Mutational analysis of a minibinder against MsrB

The target is peptide methionine sulfoxide reductase MsrB from Pseudomonadota.

Target sequence: MSNKISKTEAEWRAQLTPEQFAICREKGTERAFTGHYHDCHEPGIYRCVCCGKALFDSNTKFDSGSGWPSFWQPVQADNVATAEDRSFFMRRTEVVCADCGAHLGHVFDDGPKPTGLRYCINSASLRLDRTGKVDSPDGA

Starting binder sequence: QPKYEFDSEEDEETFYEIVKMLKEGKLSEDHMFQIVNNADPSGRFLLIRSIFIYLKENDPELFEKIGKMLSKESEAYKIFEEVR

Predicted complex (target, then binder):
Amino acid sequence: MSNKISKTEAEWRAQLTPEQFAICREKGTERAFTGHYHDCHEPGIYRCVCCGKALFDSNTKFDSGSGWPSFWQPVQADNVATAEDRSFFMRRTEVVCADCGAHLGHVFDDGPKPTGLRYCINSASLRLDRTGKVDSPDGA
Amino acid sequence: QPKYEFDSEEDEETFYEIVKMLKEGKLSEDHMFQIVNNADPSGRFLLIRSIFIYLKENDPELFEKIGKMLSKESEAYKIFEEVR
């Protein structure tokens, strides 16, 4: 009931690579500077690899120097959700896909204007859609 | 001069909790790598440095293994090299 898209573990494992599953469903973090998108500058819409929801526009992507793809806001505020995360002995704000609950990464308040936010996202949670189209206003 | 430095009391408490778990054998190589790999994007560089100082003194084999797992471009790797 909490996610618009709900699948069993077996269904997610059949759909996702082992790396995607570990990141998105088991809250893993890819190694810095190894993800497919950490140095990507191609235009498009970054979608949830699990469910296809539009998450970030390439226009909000910036070079943080951190080794992970970084965005200063999502394509729409309600397309992501946040939760407190205390894993690995640290207090952080987790970012998840609002539709399927996929773990995406974390958000920090040390980002650039206009938002001051840095969404630090795992490449393995994303698929770049180079058509550039966000879903219609009536689409979820 | 204190051996271990921190930006906050929270980071200091975190450090000693990690040390306790290491002594109890509750943290694997992969766990320790993930702690460092996740602290790097959080900007907790003094915590990372203190962890490396502890590991170099108390478990140099683990210290070297974690360093080899880090991307050489990362700030955590630069700190590893400074401690090494």

All structures and outcomes here reflect how a prediction model sees the interface, and none is an experimental measurement.

Design 1. Asn37Trp, in helix 2 of the binder, greatly underperforms the starting baseline in silico. Asn37 hydrogen-bonds to the backbone of target Glu30 and Ala32 and lies against target Trp68, whereas the mutant cannot be placed reliably on the target. A bulky indole probably neither fits this space nor reproduces the hydrogen bonds of the small amide. Asn37 is retained.

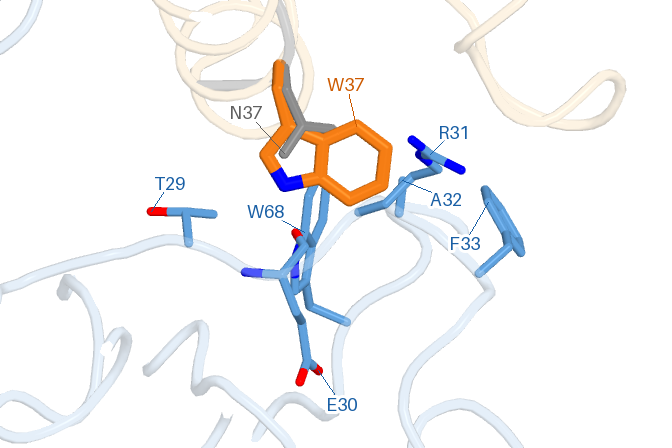
Asn37Trp overlaid on the baseline pose near target Glu30, Ala32 and Trp68, with the old side chain in gray, the new one in orange and target residues in blue. Throughout, dashed lines are the polar contacts of just the one model drawn; only those that persist from model to model count as bonds in the text.

Design 2. Glu17Ser in helix 1 and Leu27Met in the following loop leave computed binding about the same. Both original residues touch target Phe89. Ser17 keeps that contact, while Met27 makes no consistent contact with the target. Neither the charge at position 17 nor the contact from position 27 appears essential, and the baseline is unchanged.

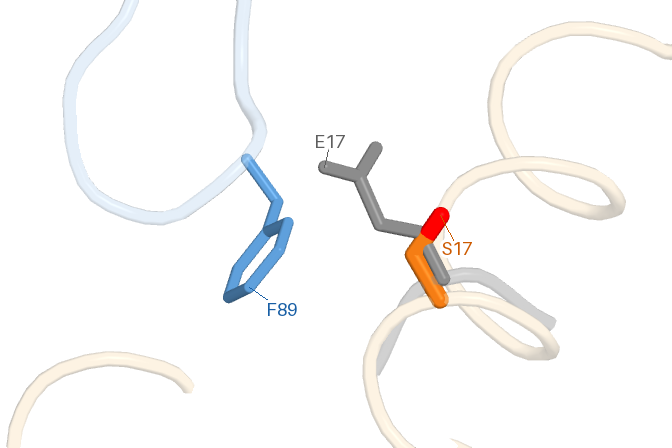
Glu17Ser beside target Phe89.

Design 3. With Asp40Leu in helix 2 and Glu73Lys in the loop after helix 4, predicted binding is stronger. Asp40 has no stable partner on the target, but Leu40 rests against target Trp68, and Lys73 touches target Phe33 as the glutamate does. Binder Pro41 gains contact with target Phe108 as binder Ser42 loses it. Also lost are the contact of binder Ile35 with target Phe88 and the hydrogen bond from binder Ser71 to the target Ala32 backbone. Replacing a carboxylate with a nonpolar group beside the tryptophan ring is a plausible source of the gain, although the two mutations are not tested separately. Both enter the baseline.

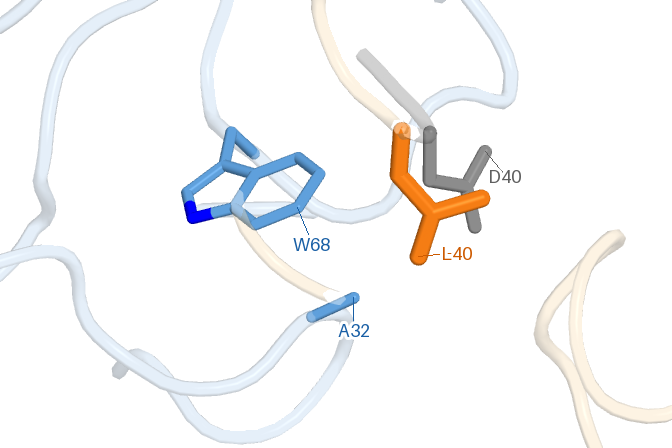
Asp40Leu with target Ala32 and Trp68.

Design 4. The loop mutation Ser74Lys makes the binder far less likely to bind, by the model. Ser74 sits against target Phe33, and with lysine there the model finds no dependable arrangement of the complex. Position 74 may lack room for a long, charged side chain, even though the neighboring position 73 accepts one. The serine stays.

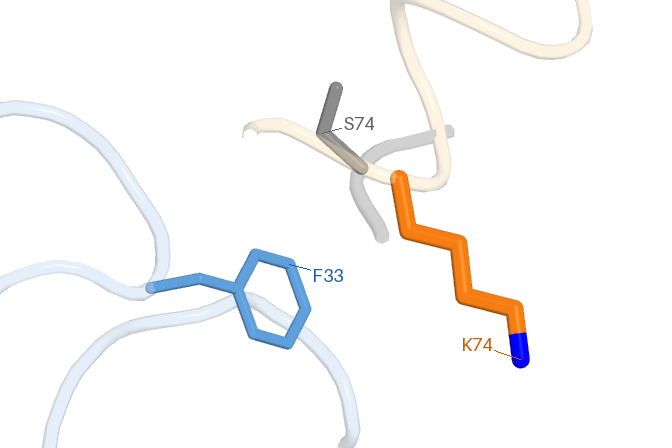
Ser74Lys overlaid on the baseline pose beside target Phe33.

Design 5. Computed binding drops sharply when Glu17Pro is combined with Asn37Asp. In the baseline, Glu17 touches target Phe89 and Asn37 bonds to the target backbone; the mutant's position is too uncertain to assign contacts. Proline may distort helix 1, which would explain why position 17 can take serine yet might not take this residue. Aspartate keeps the shape of asparagine but adds a charge and lacks its side-chain hydrogen-bond donor. Either mutation could be responsible, and neither is kept.

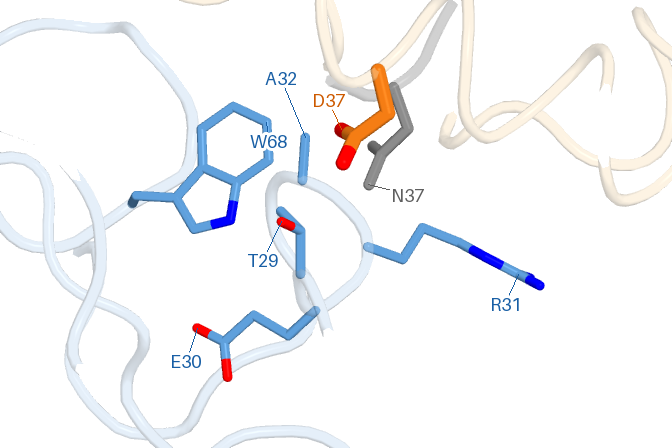
Asn37Asp overlaid on the baseline pose near target Glu30, Ala32 and Trp68.

Design 6. Gln34Ile and Asn37Leu, both in helix 2, give much weaker predicted binding. Gln34 normally lies against target Phe88, and Asn37 engages target Glu30, Ala32 and Trp68, but no well-defined complex emerges for the mutant. Leucine is close to asparagine in size and has no polar group, so the result fits a need for hydrogen bonding at position 37. A contribution from Ile34 cannot be excluded, and both mutations are dropped.

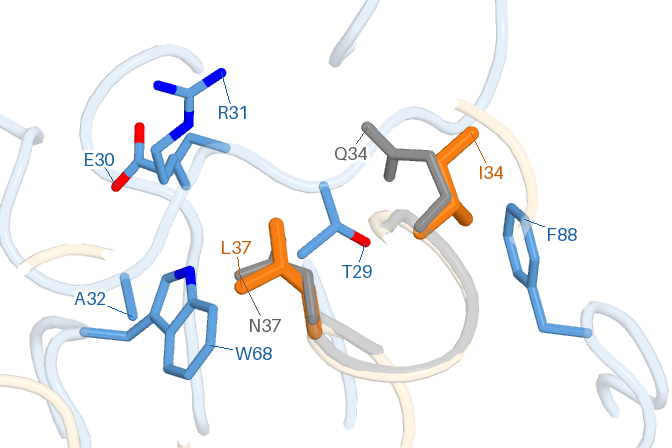
Asn37Leu and Gln34Ile overlaid on the baseline pose near target Glu30, Ala32, Trp68 and Phe88.

Design 7. The helix 2 pair Gln34Leu and Asn38Tyr underperforms the baseline in silico by a wide margin. Both original residues touch target Phe88, and Asn38 also fits against target Thr29 and Arg92, forming hydrogen bonds with each. The mutant has no trustworthy placement. A tyrosine ring could crowd this polar site and break its bonds, though its effect is not separable from that of Leu34. The baseline stands.

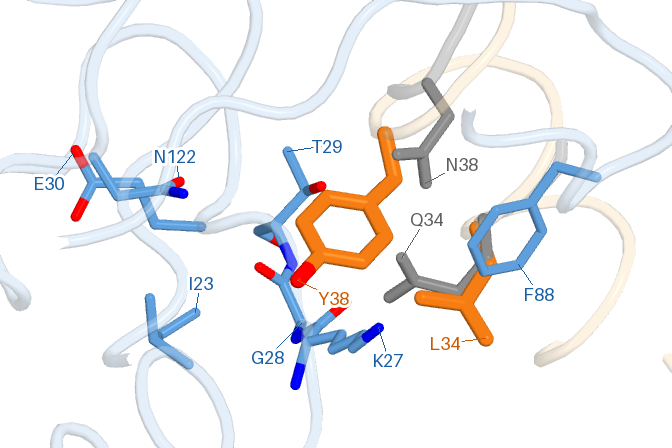
Asn38Tyr and Gln34Leu overlaid on the baseline pose, with target residues including Thr29, Glu30 and Phe88.

Design 8. Ser42Glu, at the end of helix 2, lowers computed binding. Ser42 only grazes target Arg92 and Phe108, whereas Glu42 contacts both and forms a salt bridge with the arginine. Elsewhere, binder Thr14 loses its hydrogen bond to the backbone of target Phe89. That loss, or the cost of shielding a carboxylate from water beside an aromatic ring, may outweigh the new ion pair. Ser42 is retained.

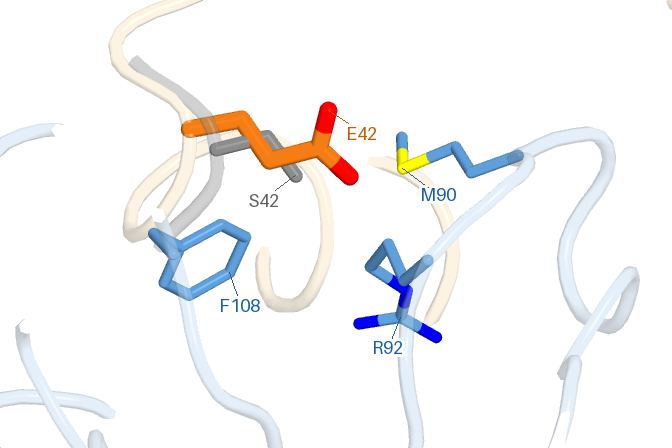
Ser42Glu with target Met90, Arg92 and Phe108.

Design 9. Predicted binding is far weaker with Ile18Gln in helix 1. Ile18 is one of several binder residues, including Thr14, Met21 and Ile35, that gather around target Phe89. With glutamine in its place, the model cannot settle on a binding mode. The polar amide probably spoils a nonpolar seat for the phenyl ring and may also disturb the binder's own packing. The mutation is discarded.

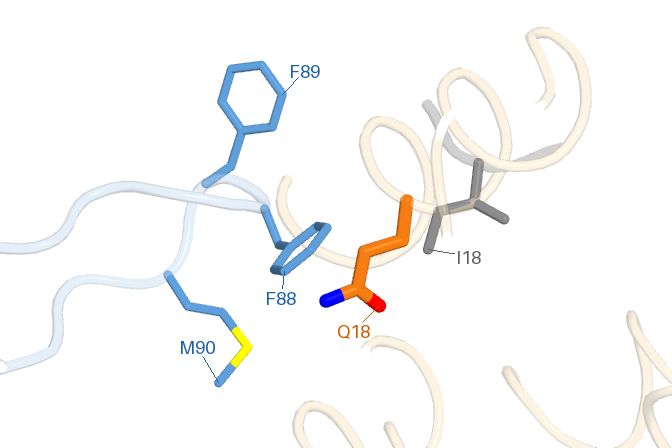
Ile18Gln with target Phe88, Phe89 and Met90.

Design 10. A binder carrying Phe33Asn in helix 2 and Arg44Tyr in the following loop is much less likely to bind, by the model. In the baseline, binder Phe33 lies against target Arg31 and binder Arg44 against target Met90; the mutant's contacts cannot be read with confidence. Asparagine offers less surface than a phenyl ring, and a rigid tyrosine may not follow the path of the flexible arginine. The loss cannot be assigned to either mutation, and neither is carried forward.

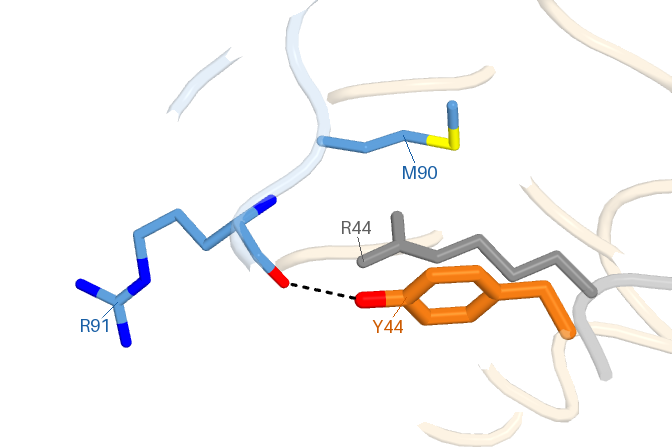
Arg44Tyr with target Met90 and Arg91.

Design 11. Leu40Phe sends computed binding steeply down. Leu40 contacts target Trp68, but the phenylalanine variant yields no reliable complex. Hydrophobicity alone therefore seems insufficient here: the branched leucine may suit a space that a larger, flat ring does not. Leu40 remains in the baseline.

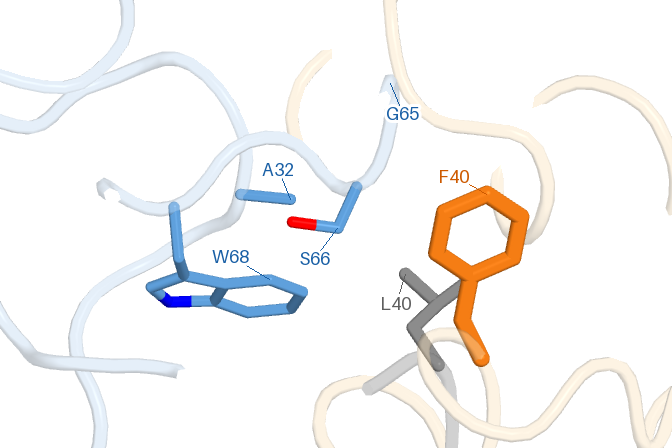
Leu40Phe with target Ala32, Gly65, Ser66 and Trp68.

Design 12. Ala39Trp in helix 2, together with the loop mutation Ser71Tyr, heavily underperforms in silico. Ala39 touches target Met90 and Ser71 touches target Phe33, while the mutant's docking is left unresolved. Both mutations put a large aromatic group where a small side chain already reaches the target, so crowding at either site is a reasonable explanation. Neither is adopted.

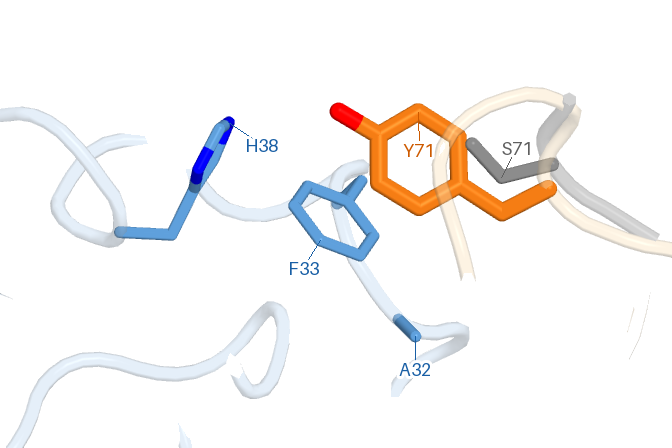
Ser71Tyr overlaid on the baseline pose near target Ala32, Phe33 and His38.

Design 13. Gly43Arg, in the loop after helix 2, outperforms the baseline in silico. Gly43 makes no lasting contact with the target. Arg43 reaches out to form a salt bridge with target Asp110 and a hydrogen bond to the backbone of target Ser64. It also comes close to the positively charged target Arg118, but the new attractions appear to outweigh any repulsion. Unlike the salt bridge of Glu42, this one comes with no loss of contacts elsewhere. Arg43 joins the baseline.

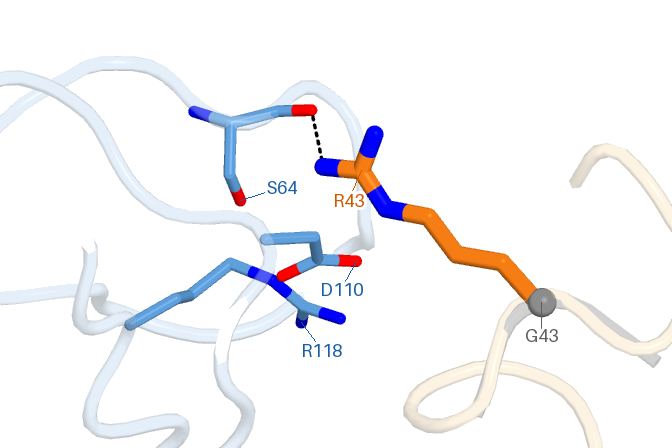
Gly43Arg with target Ser64, Asp110 and Arg118.

Design 14. With Gln34Tyr and Lys73Tyr, predicted binding is much weaker. Gln34 and Lys73 contact target Phe88 and Phe33, respectively, and the double mutant has no clear position on the target. Aromatic partners on the target evidently do not guarantee that added rings will help, perhaps because space is limited. The contacts do not reveal which tyrosine matters, and both are rejected.

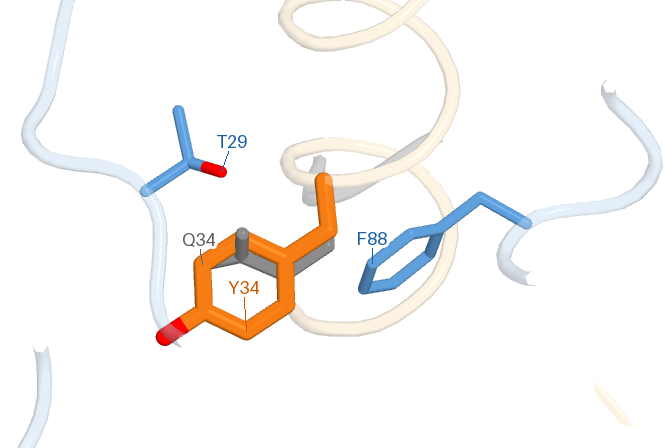
Gln34Tyr overlaid on the baseline pose near target Thr29 and Phe88.

Design 15. Pro41Met, in helix 2, raises computed binding. Pro41 contacts target Trp68, Phe108 and Cys120, and its backbone hydrogen-bonds to target Arg118. Met41 preserves all of these and also reaches target Thr29. Binder Arg44 gains a hydrogen bond to the backbone of target Arg91, while the backbone of binder Asn38 loses one to target Arg92. The long, flexible thioether side chain probably fills this largely nonpolar pocket more completely, in keeping with an enzyme that acts on oxidized methionine. Met41 is carried forward.

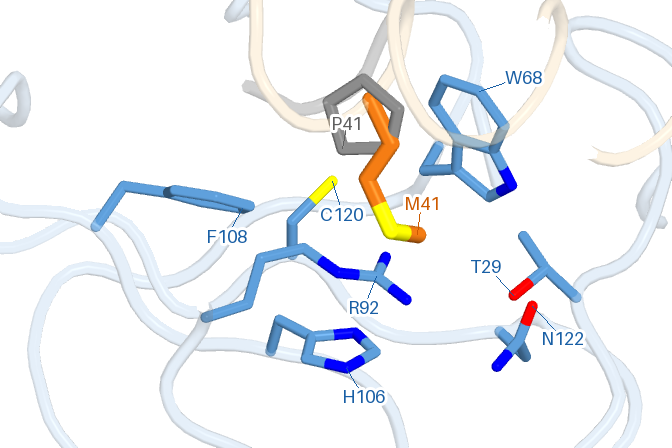
Pro41Met among target residues including Thr29, Trp68, Phe108 and Cys120.

Design 16. Glu10Asp, in helix 1, leaves the binder about as likely to bind as the baseline, by the model. Glu10 makes only marginal contact with target Arg91, and Asp10 forms a salt bridge with it. An ion pair at the edge of an interface competes with water, which may be why it brings no clear benefit. The baseline keeps Glu10.

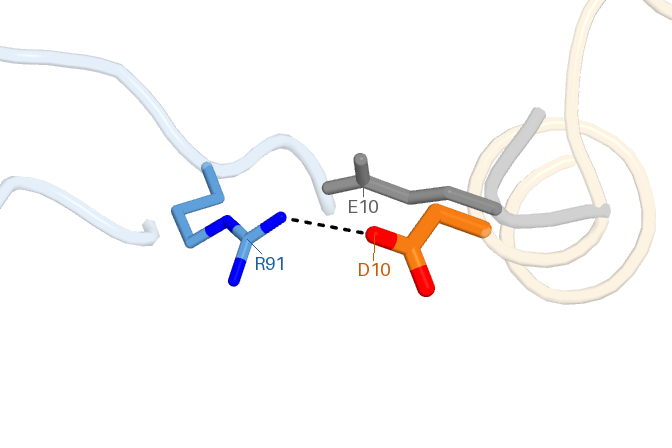
Glu10Asp beside target Arg91.

Design 17. Asn37Ala combined with Arg44Leu causes a large fall in computed binding. Ala37 lacks the hydrogen bonds to the backbone of target Glu30 and Ala32 and scarcely reaches target Trp68. Leu44 loses the bond to the target Arg91 backbone and only brushes target Met90. Binder Asn38 and Met41 also lose hold of target Thr29, while picking up target Met90 and His106, respectively. The missing hydrogen bonds probably help to position helix 2, although the share of each mutation is unknown. Neither is kept.

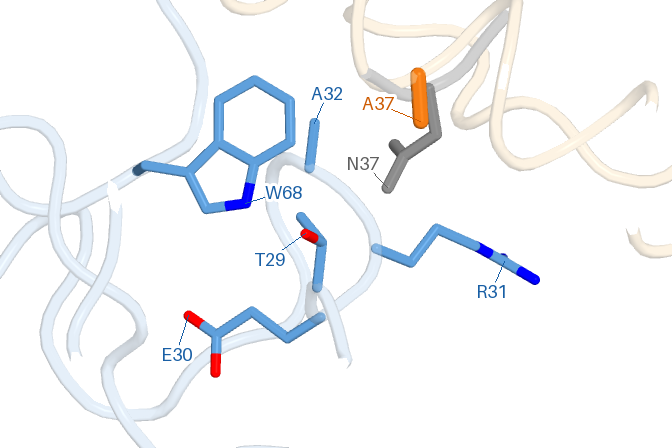
Asn37Ala with target Thr29, Glu30, Ala32 and Trp68.

Design 18. Phe33Met in binder helix 2 weakens predicted binding. Met33 still touches target Arg31, but binder Asn38 loses both its hydrogen bond and its packing with target Thr29. A new salt bridge from binder Glu10 to target Arg91 and a contact from binder Met41 to target His106 do not compensate. The flat ring may lie better against the arginine and so keep the helix aligned. The phenylalanine is retained.

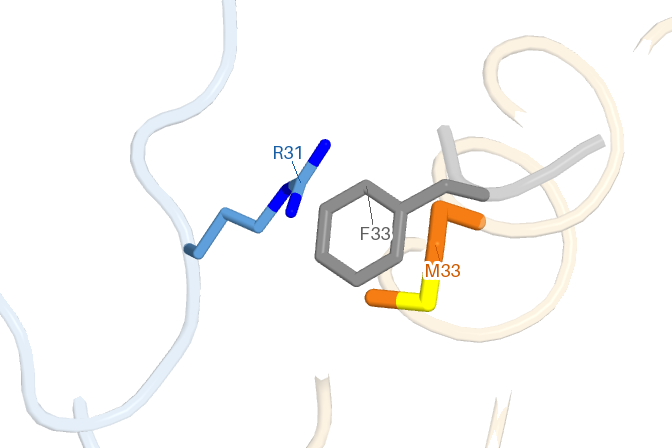
Binder mutation Phe33Met beside target Arg31.

The best design overall is design 15, which carries Asp40Leu, Pro41Met, Gly43Arg and Glu73Lys. It far outperforms the starting binder in silico, and its interface is modelled with confidence.

Final binder sequence: QPKYEFDSEEDEETFYEIVKMLKEGKLSEDHMFQIVNNALMSRRFLLIRSIFIYLKENDPELFEKIGKMLSKKSEAYKIFEEVR

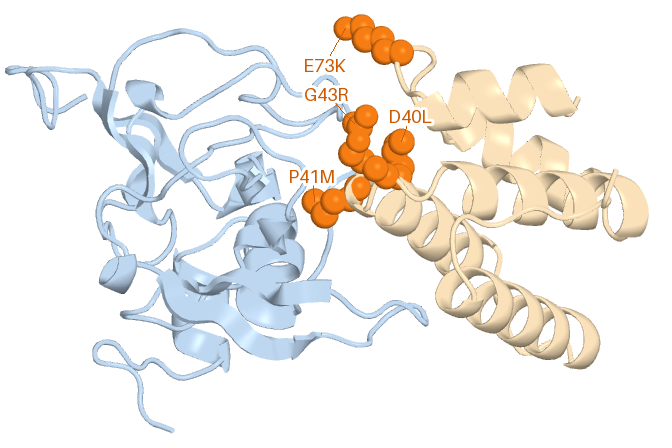
The final complex, with the target in pale blue, the binder in pale orange and the side chains that differ from the start as orange spheres.

The predictions favor a binder whose helix 2 combines precise hydrogen bonds with well-fitted nonpolar side chains. Binder Asn37 bonds to the backbone of target Glu30 and Ala32, and every design that replaces it has far weaker predicted binding, although only tryptophan is tested alone. Binder Asn38 appears to play a similar part at target Thr29 and Arg92. Next to these, the model prefers leucine at binder position 40 against target Trp68, a gain seen only together with Lys73, and methionine at 41 in the pocket formed by target Thr29, Trp68, Phe108 and Cys120. It also prefers phenylalanine to methionine at binder position 33, against target Arg31.

Around this center, the predictions favor arginine at binder position 43, whose salt bridge to target Asp110 persists in the final complex, and a nonpolar residue such as Ile18 against target Phe89. The favored design keeps the small Ser71 and Ser74 at target Phe33, Ala39 and Arg44 at target Met90, and Gln34 at target Phe88, though of these binder residues only Ser74 is mutated on its own. Binder positions 10, 17 and 27 tolerate aspartate, serine and methionine, respectively. The changes to avoid, by the model, are bulky side chains where smaller ones already meet the target, a polar residue at position 18, and the removal of hydrogen bonds to the target backbone. An added salt bridge is not enough in itself: computed binding rises with the one to target Asp110, holds level with the one to target Arg91 and falls with the one to target Arg92.